Minibinder edits against an FeS cluster biogenesis protein

The target was an FeS cluster biogenesis domain-containing protein from Desulfovibrionales.

Target sequence: MISLTEEARKELEAYFEGKEKTPIRVYLAPGGCSGPRLALALDEPGEDDETSEDNGLTLCINKELAEKVGAVTVGMTHMGFVVESEIPLPSGGNGGGCSSCCGGCGSSGGCH

Starting binder sequence: SPTFRMPILRKGGRPVVARAVLDDNGNIIYTFRYAEDESIPVSESEIDDRNLDMFRFMARRMLYNQ

Here is the predicted structure of the unmutated complex.
């Protein structure tokens, strides 16, 4: 089940104002230093997706992902859309404490 | 410099991190990298037009303090 806050719904409606509405996918994005996080994209549902409708907006999420995260809530912050799940994501994807974000840094000692 | 980042999907469904940076002249500079390895760039042409348009809409709203 995917829910929208009023703030998130208003932003999506603003984006789609005067445009053909496109289904919205919730998916698991790899997060690098912050770990994986749920995210939104414009995409068509496939065979392996659950769909939900909210005020004329179509939302979808992969069935297996939905089982892993439970109920999903899409909200809005000053930094953009935020997607929360009932079941927390595995590696603390909210606010990670990575002190170095340069990929492939294993070959240099320390936090270079 | 104010920045806005947003995960998006490229054509074919691969995850991309889109970044928008507001420079000192009021221009927004866009960059796209694979979420799995941000050292690898993604061309704008590889991103679906709908997702690119949505990202730019959000970037303007967030960077210009809408």
């Amino acid at each position: 089940m995917i829910s929208l806050t009023e703030e998130a719904r208003k932003e999506l409606e603003a984006y789609f104002e005067g445009k053909e509405k496109t289904p919205i996918r919730v998916y698991l994005a790899p997060g690098g230093c912050s770990g994986p996080r749920l995210a939104l994209a414009l995409d068509e549902p496939g065979e392996d997706d659950e769909t939900s409708e909210d005020n004329g907006l179509t939302l979808c999420i992969n069935k297996e992902l939905a089982e892993k995260v439970g109920a999903v809530t899409v909200g809005m912050t000053h930094m953009g859309f935020v997607v929360e799940s009932e079941i927390p994501l595995p590696s603390g994807g909210n606010g990670g404490g990575c002190s170095s974000c340069c990929g492939g840094c294993g070959s240099s000692g320390g936090c270079h | 410099s104010p920045t806005f980042r947003m995960p998006i999907l490229r054509k074919g469904g691969r995850p991309v991190v889109a970044r928008a940076v507001l420079d000192d002249n009021g221009n927004i500079i866009y960059t796209f990298r694979y979420a799995e390895d941000e050292s690898i760039p993604v061309s704008e042409s590889e991103i679906d037009d709908r997702n690119l348009d949505m990202f730019r809409f959000m970037a303007r709203r967030m960077l210009y303090n809408q």

All structures and binding outcomes described here were predicted by a model, and none was measured.

Trial 1. R5M left predicted binding about the same as for the starting design. In the binder's first strand, Arg5 had made no lasting contact, and methionine only grazed target Arg37 and Met79. The starting design remained the current lead.

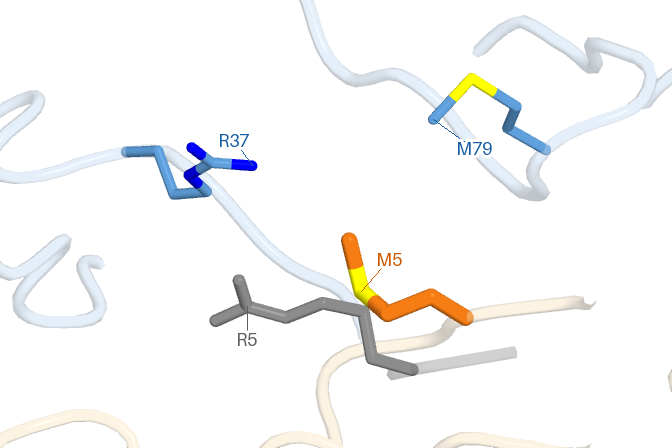
R5M beside target Arg37 and Met79, with the old side chain in gray, the new one in orange and target residues in blue. Each close-up shows one of several predicted models, with close polar atoms joined by dashes; the text goes by what most predictions agree on, which may be fewer bonds.

Trial 2. L9M + M62H scored level with the current lead and was not kept. On the binder's first strand, Met9 lay against target Tyr27 and Ala41 as leucine had, suggesting that either nonpolar side chain suited this patch. Helix position 62 traded target Met76 for His78, and binder Pro15 picked up target Ala29.

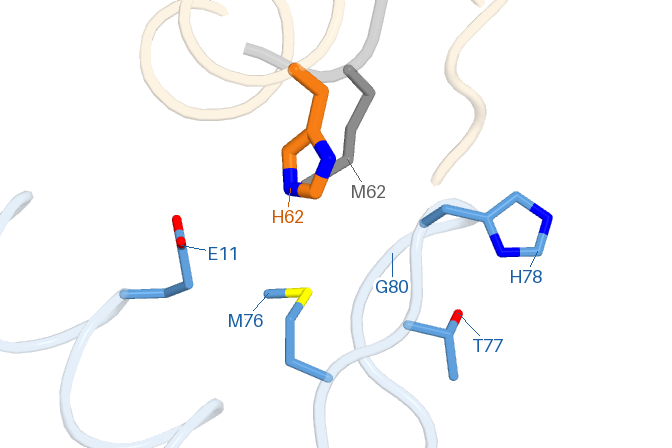
M62H with target Glu11, Met76 and His78.

Trial 3. R5M + P7Y was predicted to improve binding greatly, and both edits entered the current lead. In the first strand, binder Pro7 had touched only target Ala39. Tyr7 covered target Ala29, Arg37 and Ala39, hydrogen-bonded to Arg37 and used its backbone to bond to Tyr27. Binder Met5 formed a backbone-to-backbone hydrogen bond with target Met79, while binder Phe4, Leu9 and Pro15 gained target Met76, Asp43 and Tyr27, respectively. Since R5M alone had been neutral, tyrosine probably drove the gain, perhaps with help from Met5. It supplied both a broad ring and the backbone NH that proline lacks.

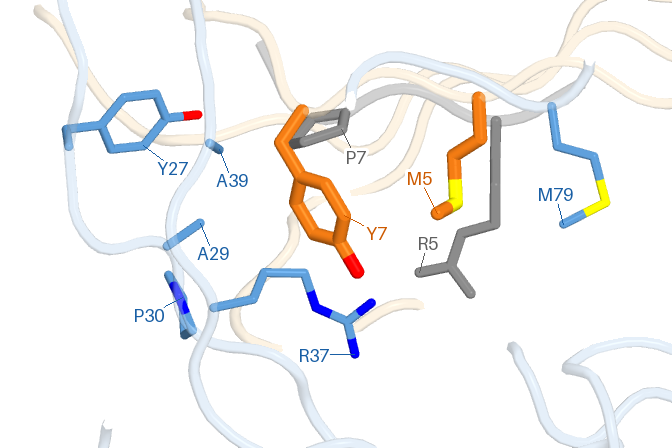
P7Y and R5M with target Tyr27, Ala29, Arg37, Ala39 and Met79.

Trial 4. Y7W + I8F + E38L came out far behind in the prediction. Binder Trp7 still met target Arg37 and Ala39 but lost Ala29 and the hydrogen bonds to Tyr27 and Arg37. Its strand neighbor at position 8 only brushed the target before and after, and loop position 38 stayed clear. A poor fit of the larger indole ring seemed the likeliest cause.

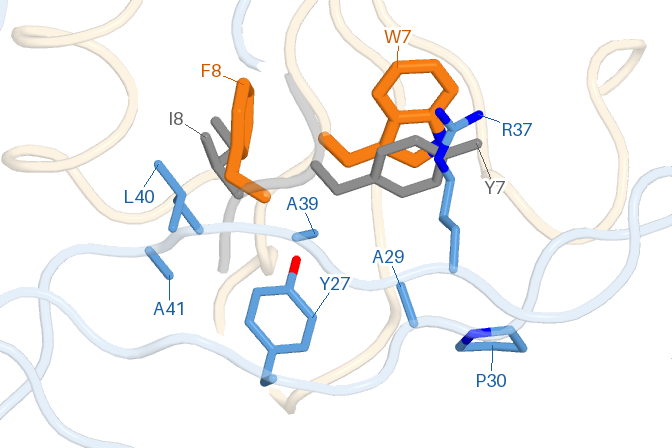
Y7W and I8F with target Tyr27, Ala29, Arg37, Ala39 and Leu40.

Trial 5. R19K + E38Q made no appreciable difference to expected affinity and was set aside. Neither binder position, 19 in the second strand or 38 in a loop, held a stable target contact before or after.

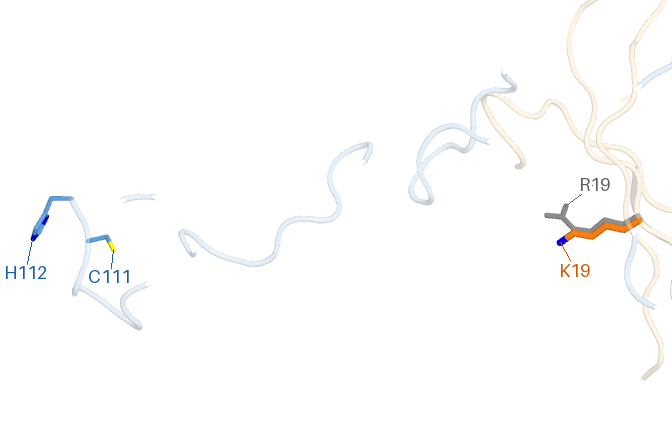
R19K with target Cys111 and His112.

Trial 6. Y7I + E36D + M54F scored below the current lead. Binder Ile7 preserved tyrosine's packing partners and backbone bond, but its nonpolar side chain could not hydrogen-bond to target Arg37. The binder's loop residue Asp36 stayed on target Pro30, and its helix residue Phe54 added target Leu12 and Phe81. Nearby, binder Arg50 lost a hydrogen bond to target Thr22 and binder Asp53 lost packing against target Tyr15, so either the strand or the helix could have been responsible.

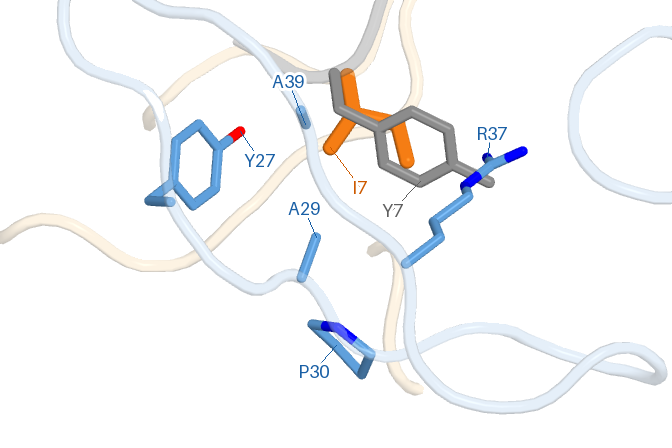
Y7I with target Tyr27, Ala29, Arg37 and Ala39.

Trial 7. D24S + E36D + M58F was expected to enhance affinity, and the variant became the current lead. In the binder's helix, Phe58 retained methionine's contacts with target Glu11, Leu12 and Phe81 and also reached Tyr15. In the binder's loops, position 24 remained away from the interface and Asp36 touched target Pro30 as glutamate had. An aromatic ring settling among nonpolar and aromatic neighbors was a plausible explanation, though M58F was not tested alone.

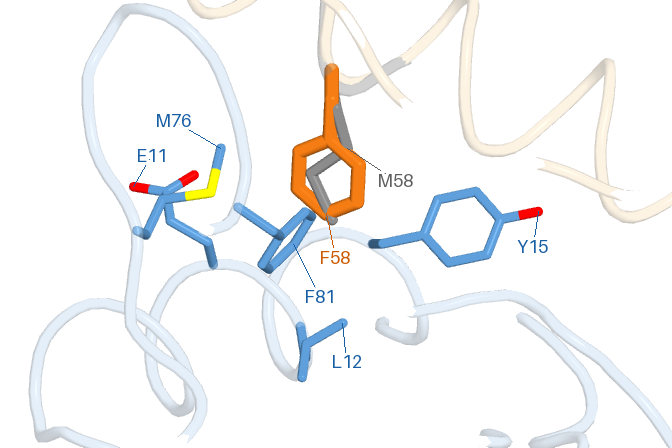
M58F with target Glu11, Leu12, Tyr15, Met76 and Phe81.

Trial 8. A35I + N51I + R61K made the design much less likely to bind, by the model. On the helix, binder Asn51 had hydrogen-bonded to the backbone of target Leu42, whereas isoleucine could only rest against that residue. Binder Lys61 preserved the salt bridge to target Glu11. In the binder's loop, Ile35 stayed on target Pro30 while Asp36 came off it. Losing the asparagine's amide may have mattered most.

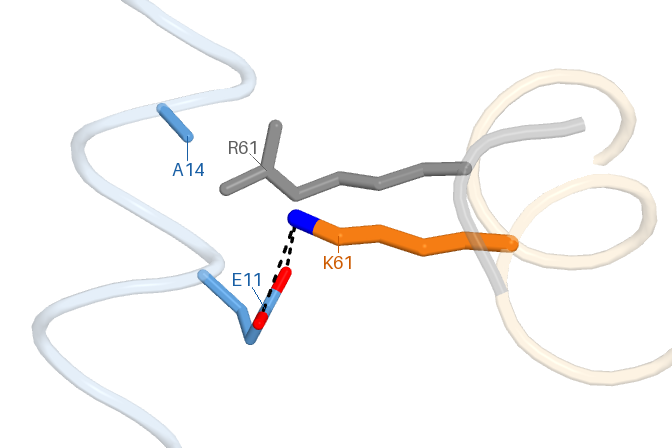
R61K with target Glu11 and Ala14.

Trial 9. F4S + L9F + R50K was predicted to impair binding severely. Binder Phe4 had spread over target Met76, Met79 and Gly80, but the small, polar serine scarcely reached Met79, and binder Met5 lost its backbone bond. Further along that strand, Phe9 kept target Tyr27 but exchanged Ala41 and Asp43 for Ala29. On the binder's helix, Lys50 lacked arginine's salt bridge to target Glu44. Every edit removed contacts, so none could be singled out.

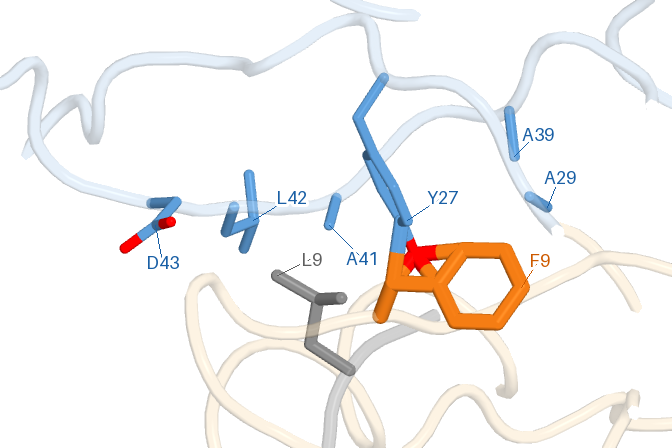
L9F with target Tyr27, Ala29, Ala41 and Asp43.

Trial 10. Y7D + P15S + F58M scored far below the current lead. Binder Asp7 formed a salt bridge with target Arg37 but gave up Ala29 and the backbone bond to Tyr27. In the binder's second strand, Ser15 kept target Pro30 and lost Tyr27, while binder Met58 fell short of target Tyr15. The new charge pair apparently could not make up for the lost packing.

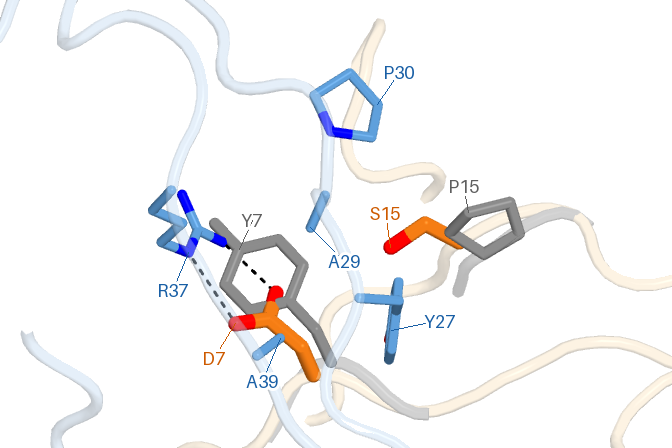
Y7D and P15S with target Tyr27, Pro30, Arg37 and Ala39.

Trial 11. M6I + F58I + R61L was expected to reduce affinity sharply. In the current lead, binder Met6 and Phe58 both leaned on target Phe81, from strand and helix respectively, and binder Arg61 paired with target Glu11. The edits removed an aromatic ring and a positive charge, but the model could not place the variant reliably, leaving no new contacts to interpret.

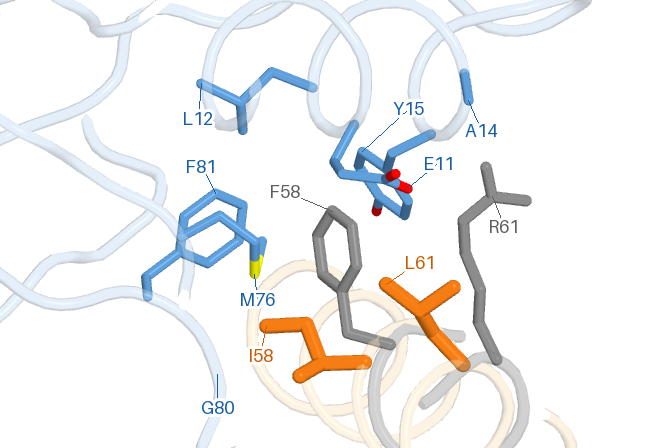
F58I and R61L with target Glu11, Leu12, Tyr15 and Phe81.

Trial 12. With F4H + Y7L + F58R, the design fell far behind in the prediction. Binder His4 only skimmed target Met79 and Gly80, and binder Leu7 lost target Ala29 along with tyrosine's hydrogen bonds. Between them, Met5 lost its backbone bond and Met6 left target Phe81. Binder Arg58 gained a salt bridge to target Glu11 but abandoned Leu12 and Tyr15, possibly because a charged group suited that largely nonpolar patch poorly.

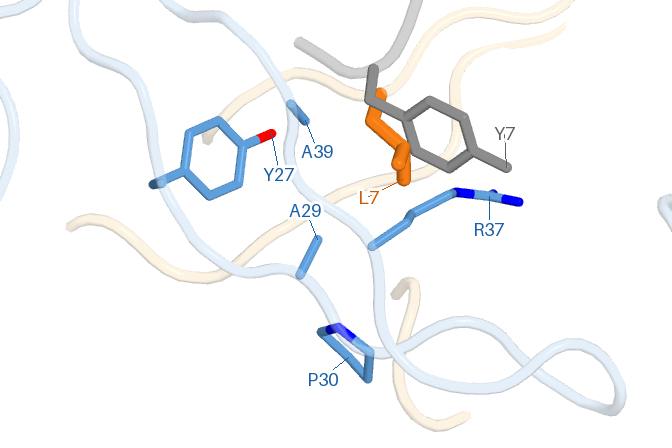
Y7L with target Tyr27, Ala29, Arg37 and Ala39.

Trial 13. Y7K + F58L + R61N was predicted to impair binding heavily. Binder Lys7 kept the bond to target Tyr27 and added one to the backbone of target Pro30, but left Arg37 and Ala39, perhaps through charge repulsion. On the binder's helix, the smaller Leu58 lost target Leu12 and Tyr15, and neutral Asn61 offered target Glu11 a hydrogen bond in place of a salt bridge.

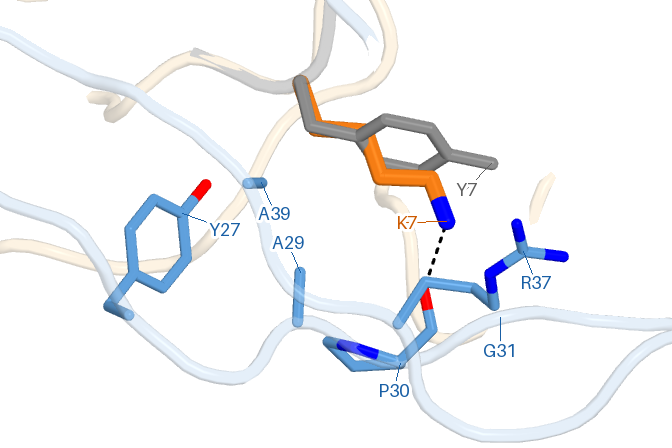
Y7K with target Tyr27, Ala29, Pro30, Arg37 and Ala39.

Trial 14. P15S came out ahead in the prediction and joined the current lead. Like proline, serine in the binder's second strand sat against target Tyr27 and Pro30, but it also hydrogen-bonded to Tyr27, the probable source of the gain. Binder Met54 additionally reached target Ala41. The same serine had made no such bond in trial 10, which suggested that it depended on its surroundings, possibly on binder Tyr7.

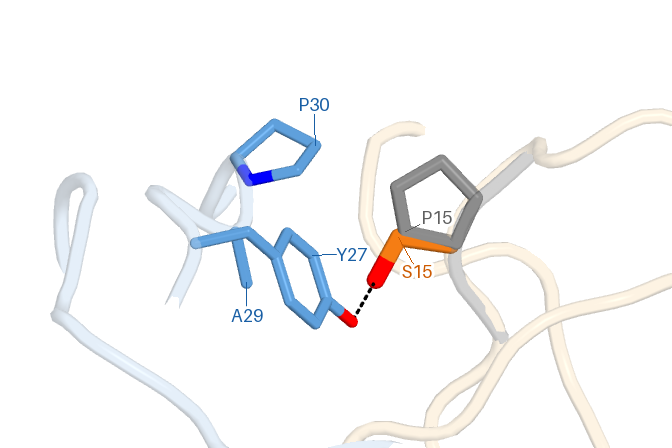
P15S with target Tyr27, Ala29 and Pro30.

Trial 15. M62L was expected to reduce affinity. Late in the binder's helix, Met62 had spanned target Glu11, Met76 and His78. Leucine touched only Met76, and binder Phe4 lost its own contact with that residue. The shorter, branched side chain seemed unable to reach as far across the site.

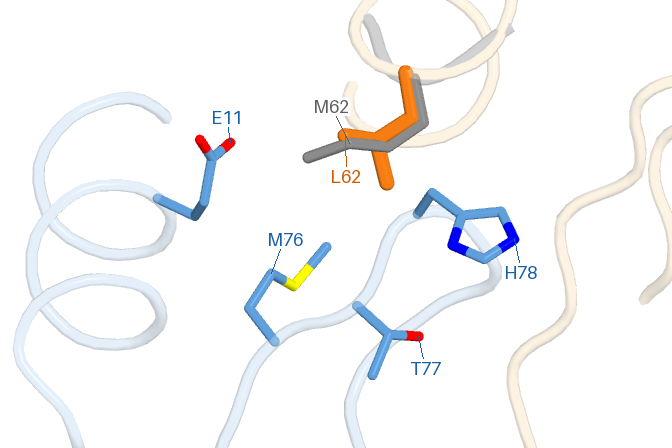
M62L with target Glu11, Met76 and His78.

Trial 16. Y7R + I8L + M62K left the design far less likely to bind, by the model. Binder Arg7 brought a positive charge close to target Arg37, a probable source of repulsion, and lost Ala29 and the bond to Tyr27. Binder position 8 remained marginal to the interface. On the helix, Lys62 made a salt bridge with target Glu11 but let go of His78.

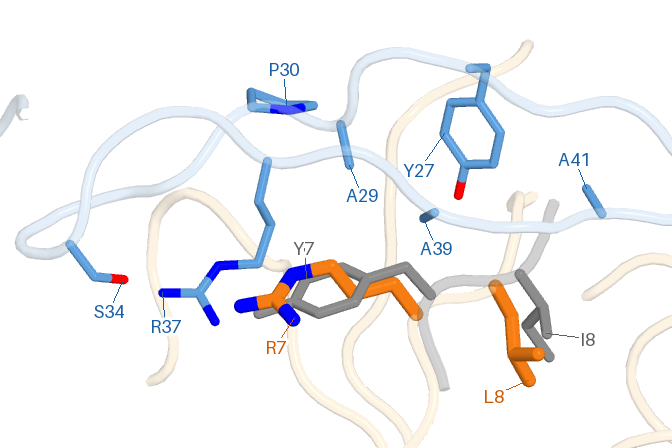
Y7R and I8L with target Tyr27, Ala29, Arg37, Ala39 and Ala41.

Trial 17. D36Y scored below the current lead. Tyrosine in this binder loop rested on target Pro30 just as aspartate had, and binder Met54 slipped off target Ala41. These small changes did not clearly explain the result.

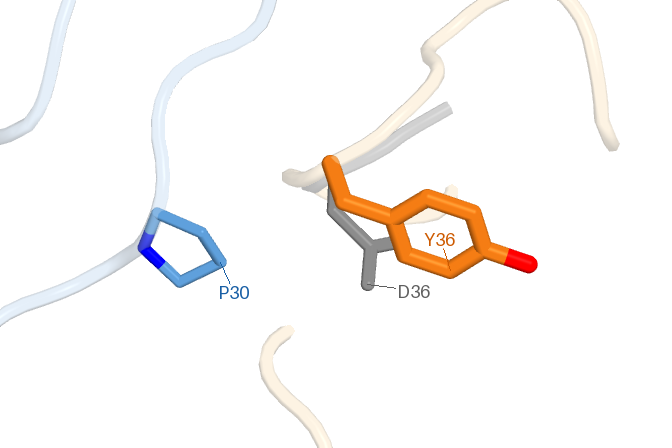
D36Y with target Pro30.

Trial 18. Y7T was predicted to impair binding greatly. Of tyrosine's target partners, binder Thr7 retained only Ala39. Binder Ser15 also lost its packing and hydrogen bond with target Tyr27, and binder Leu9 lost target Asp43. A new salt bridge from binder Asp53 to target Lys19 did not compensate. This lone edit isolated the importance of Tyr7 and suggested that its ring helped seat both strands.

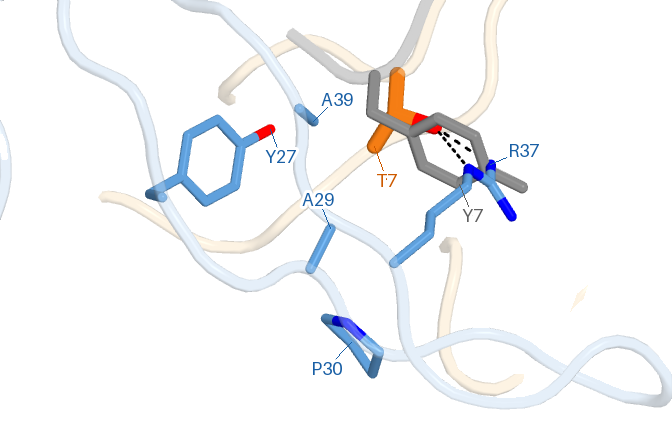
Y7T with target Tyr27, Ala29, Arg37 and Ala39.

Trial 19. Y7I + R50K + M54F finished far behind in the prediction. Binder Ile7 still covered target Ala29, Arg37 and Ala39, yet both it and binder Ser15 lost their hydrogen bonds to target Tyr27. On the binder's helix, Lys50 gave up target Thr22 and the Glu44 salt bridge for contact with Leu42, and Phe54 exchanged target Leu40 and Ala41 for Leu12. The lost polar contacts plausibly shared the blame.

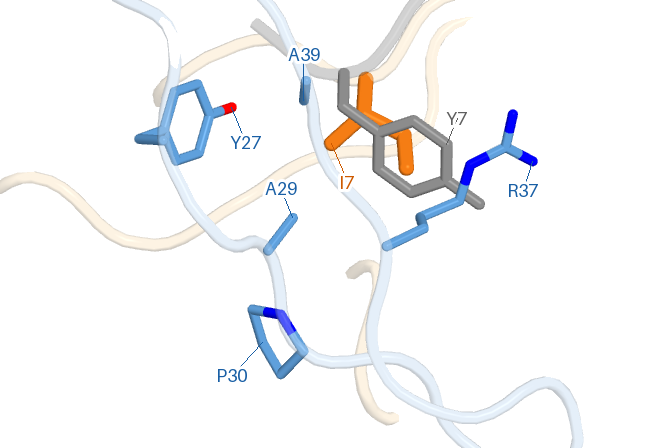
Y7I with target Tyr27, Ala29, Pro30, Arg37 and Ala39.

The best design overall came from trial 14. It carried R5M + P7Y + P15S + D24S + E36D + M58F, scored far above the start and had a confidently predicted interface.

Final binder sequence: SPTFMMYILRKGGRSVVARAVLDSNGNIIYTFRYADDESIPVSESEIDDRNLDMFRFFARRMLYNQ

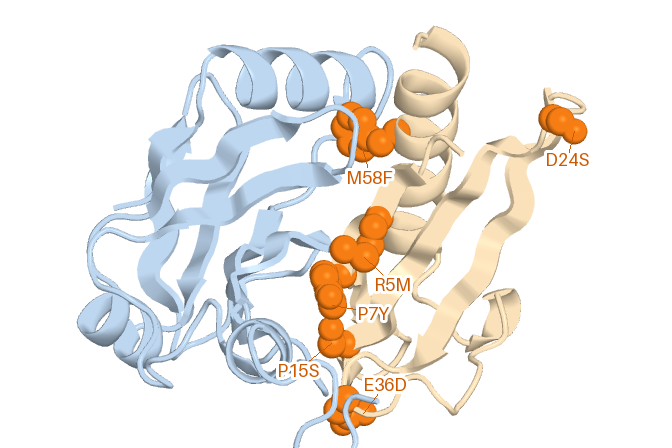
The final complex, with the target in pale blue, the binder in pale orange and side chains that differ from the start as orange spheres.

On the binder's strands, the predictions most clearly favored tyrosine at position 7, lying over target Ala29, Arg37 and Ala39 with its backbone bonded to Tyr27. A small hydrogen-bonding serine at binder position 15 engaged the same target Tyr27. Nonpolar binder residues completed this surface: Phe4, Met5 and Met6 along target Met76 to Phe81, and Leu9 on target Tyr27, Ala41 and Asp43.

On the binder's helix, the favored design placed aromatic Phe58 among target Leu12, Tyr15 and Phe81, flanked by flexible methionines at 54 and 62. Binder Arg50 and Arg61 paired with target Glu44 and Glu11, and binder Asn51 bonded to the backbone of target Leu42. Binder Asp53 and Phe57 met target Tyr15 but were never varied.

The predictions disfavored threonine at binder position 7, leucine at 62 and tyrosine at 36, each tested alone. They also went against charged, aliphatic or bulkier replacements for Tyr7 and the loss of binder Phe4, Arg50, Asn51 or Phe58, although that evidence came only from combined edits.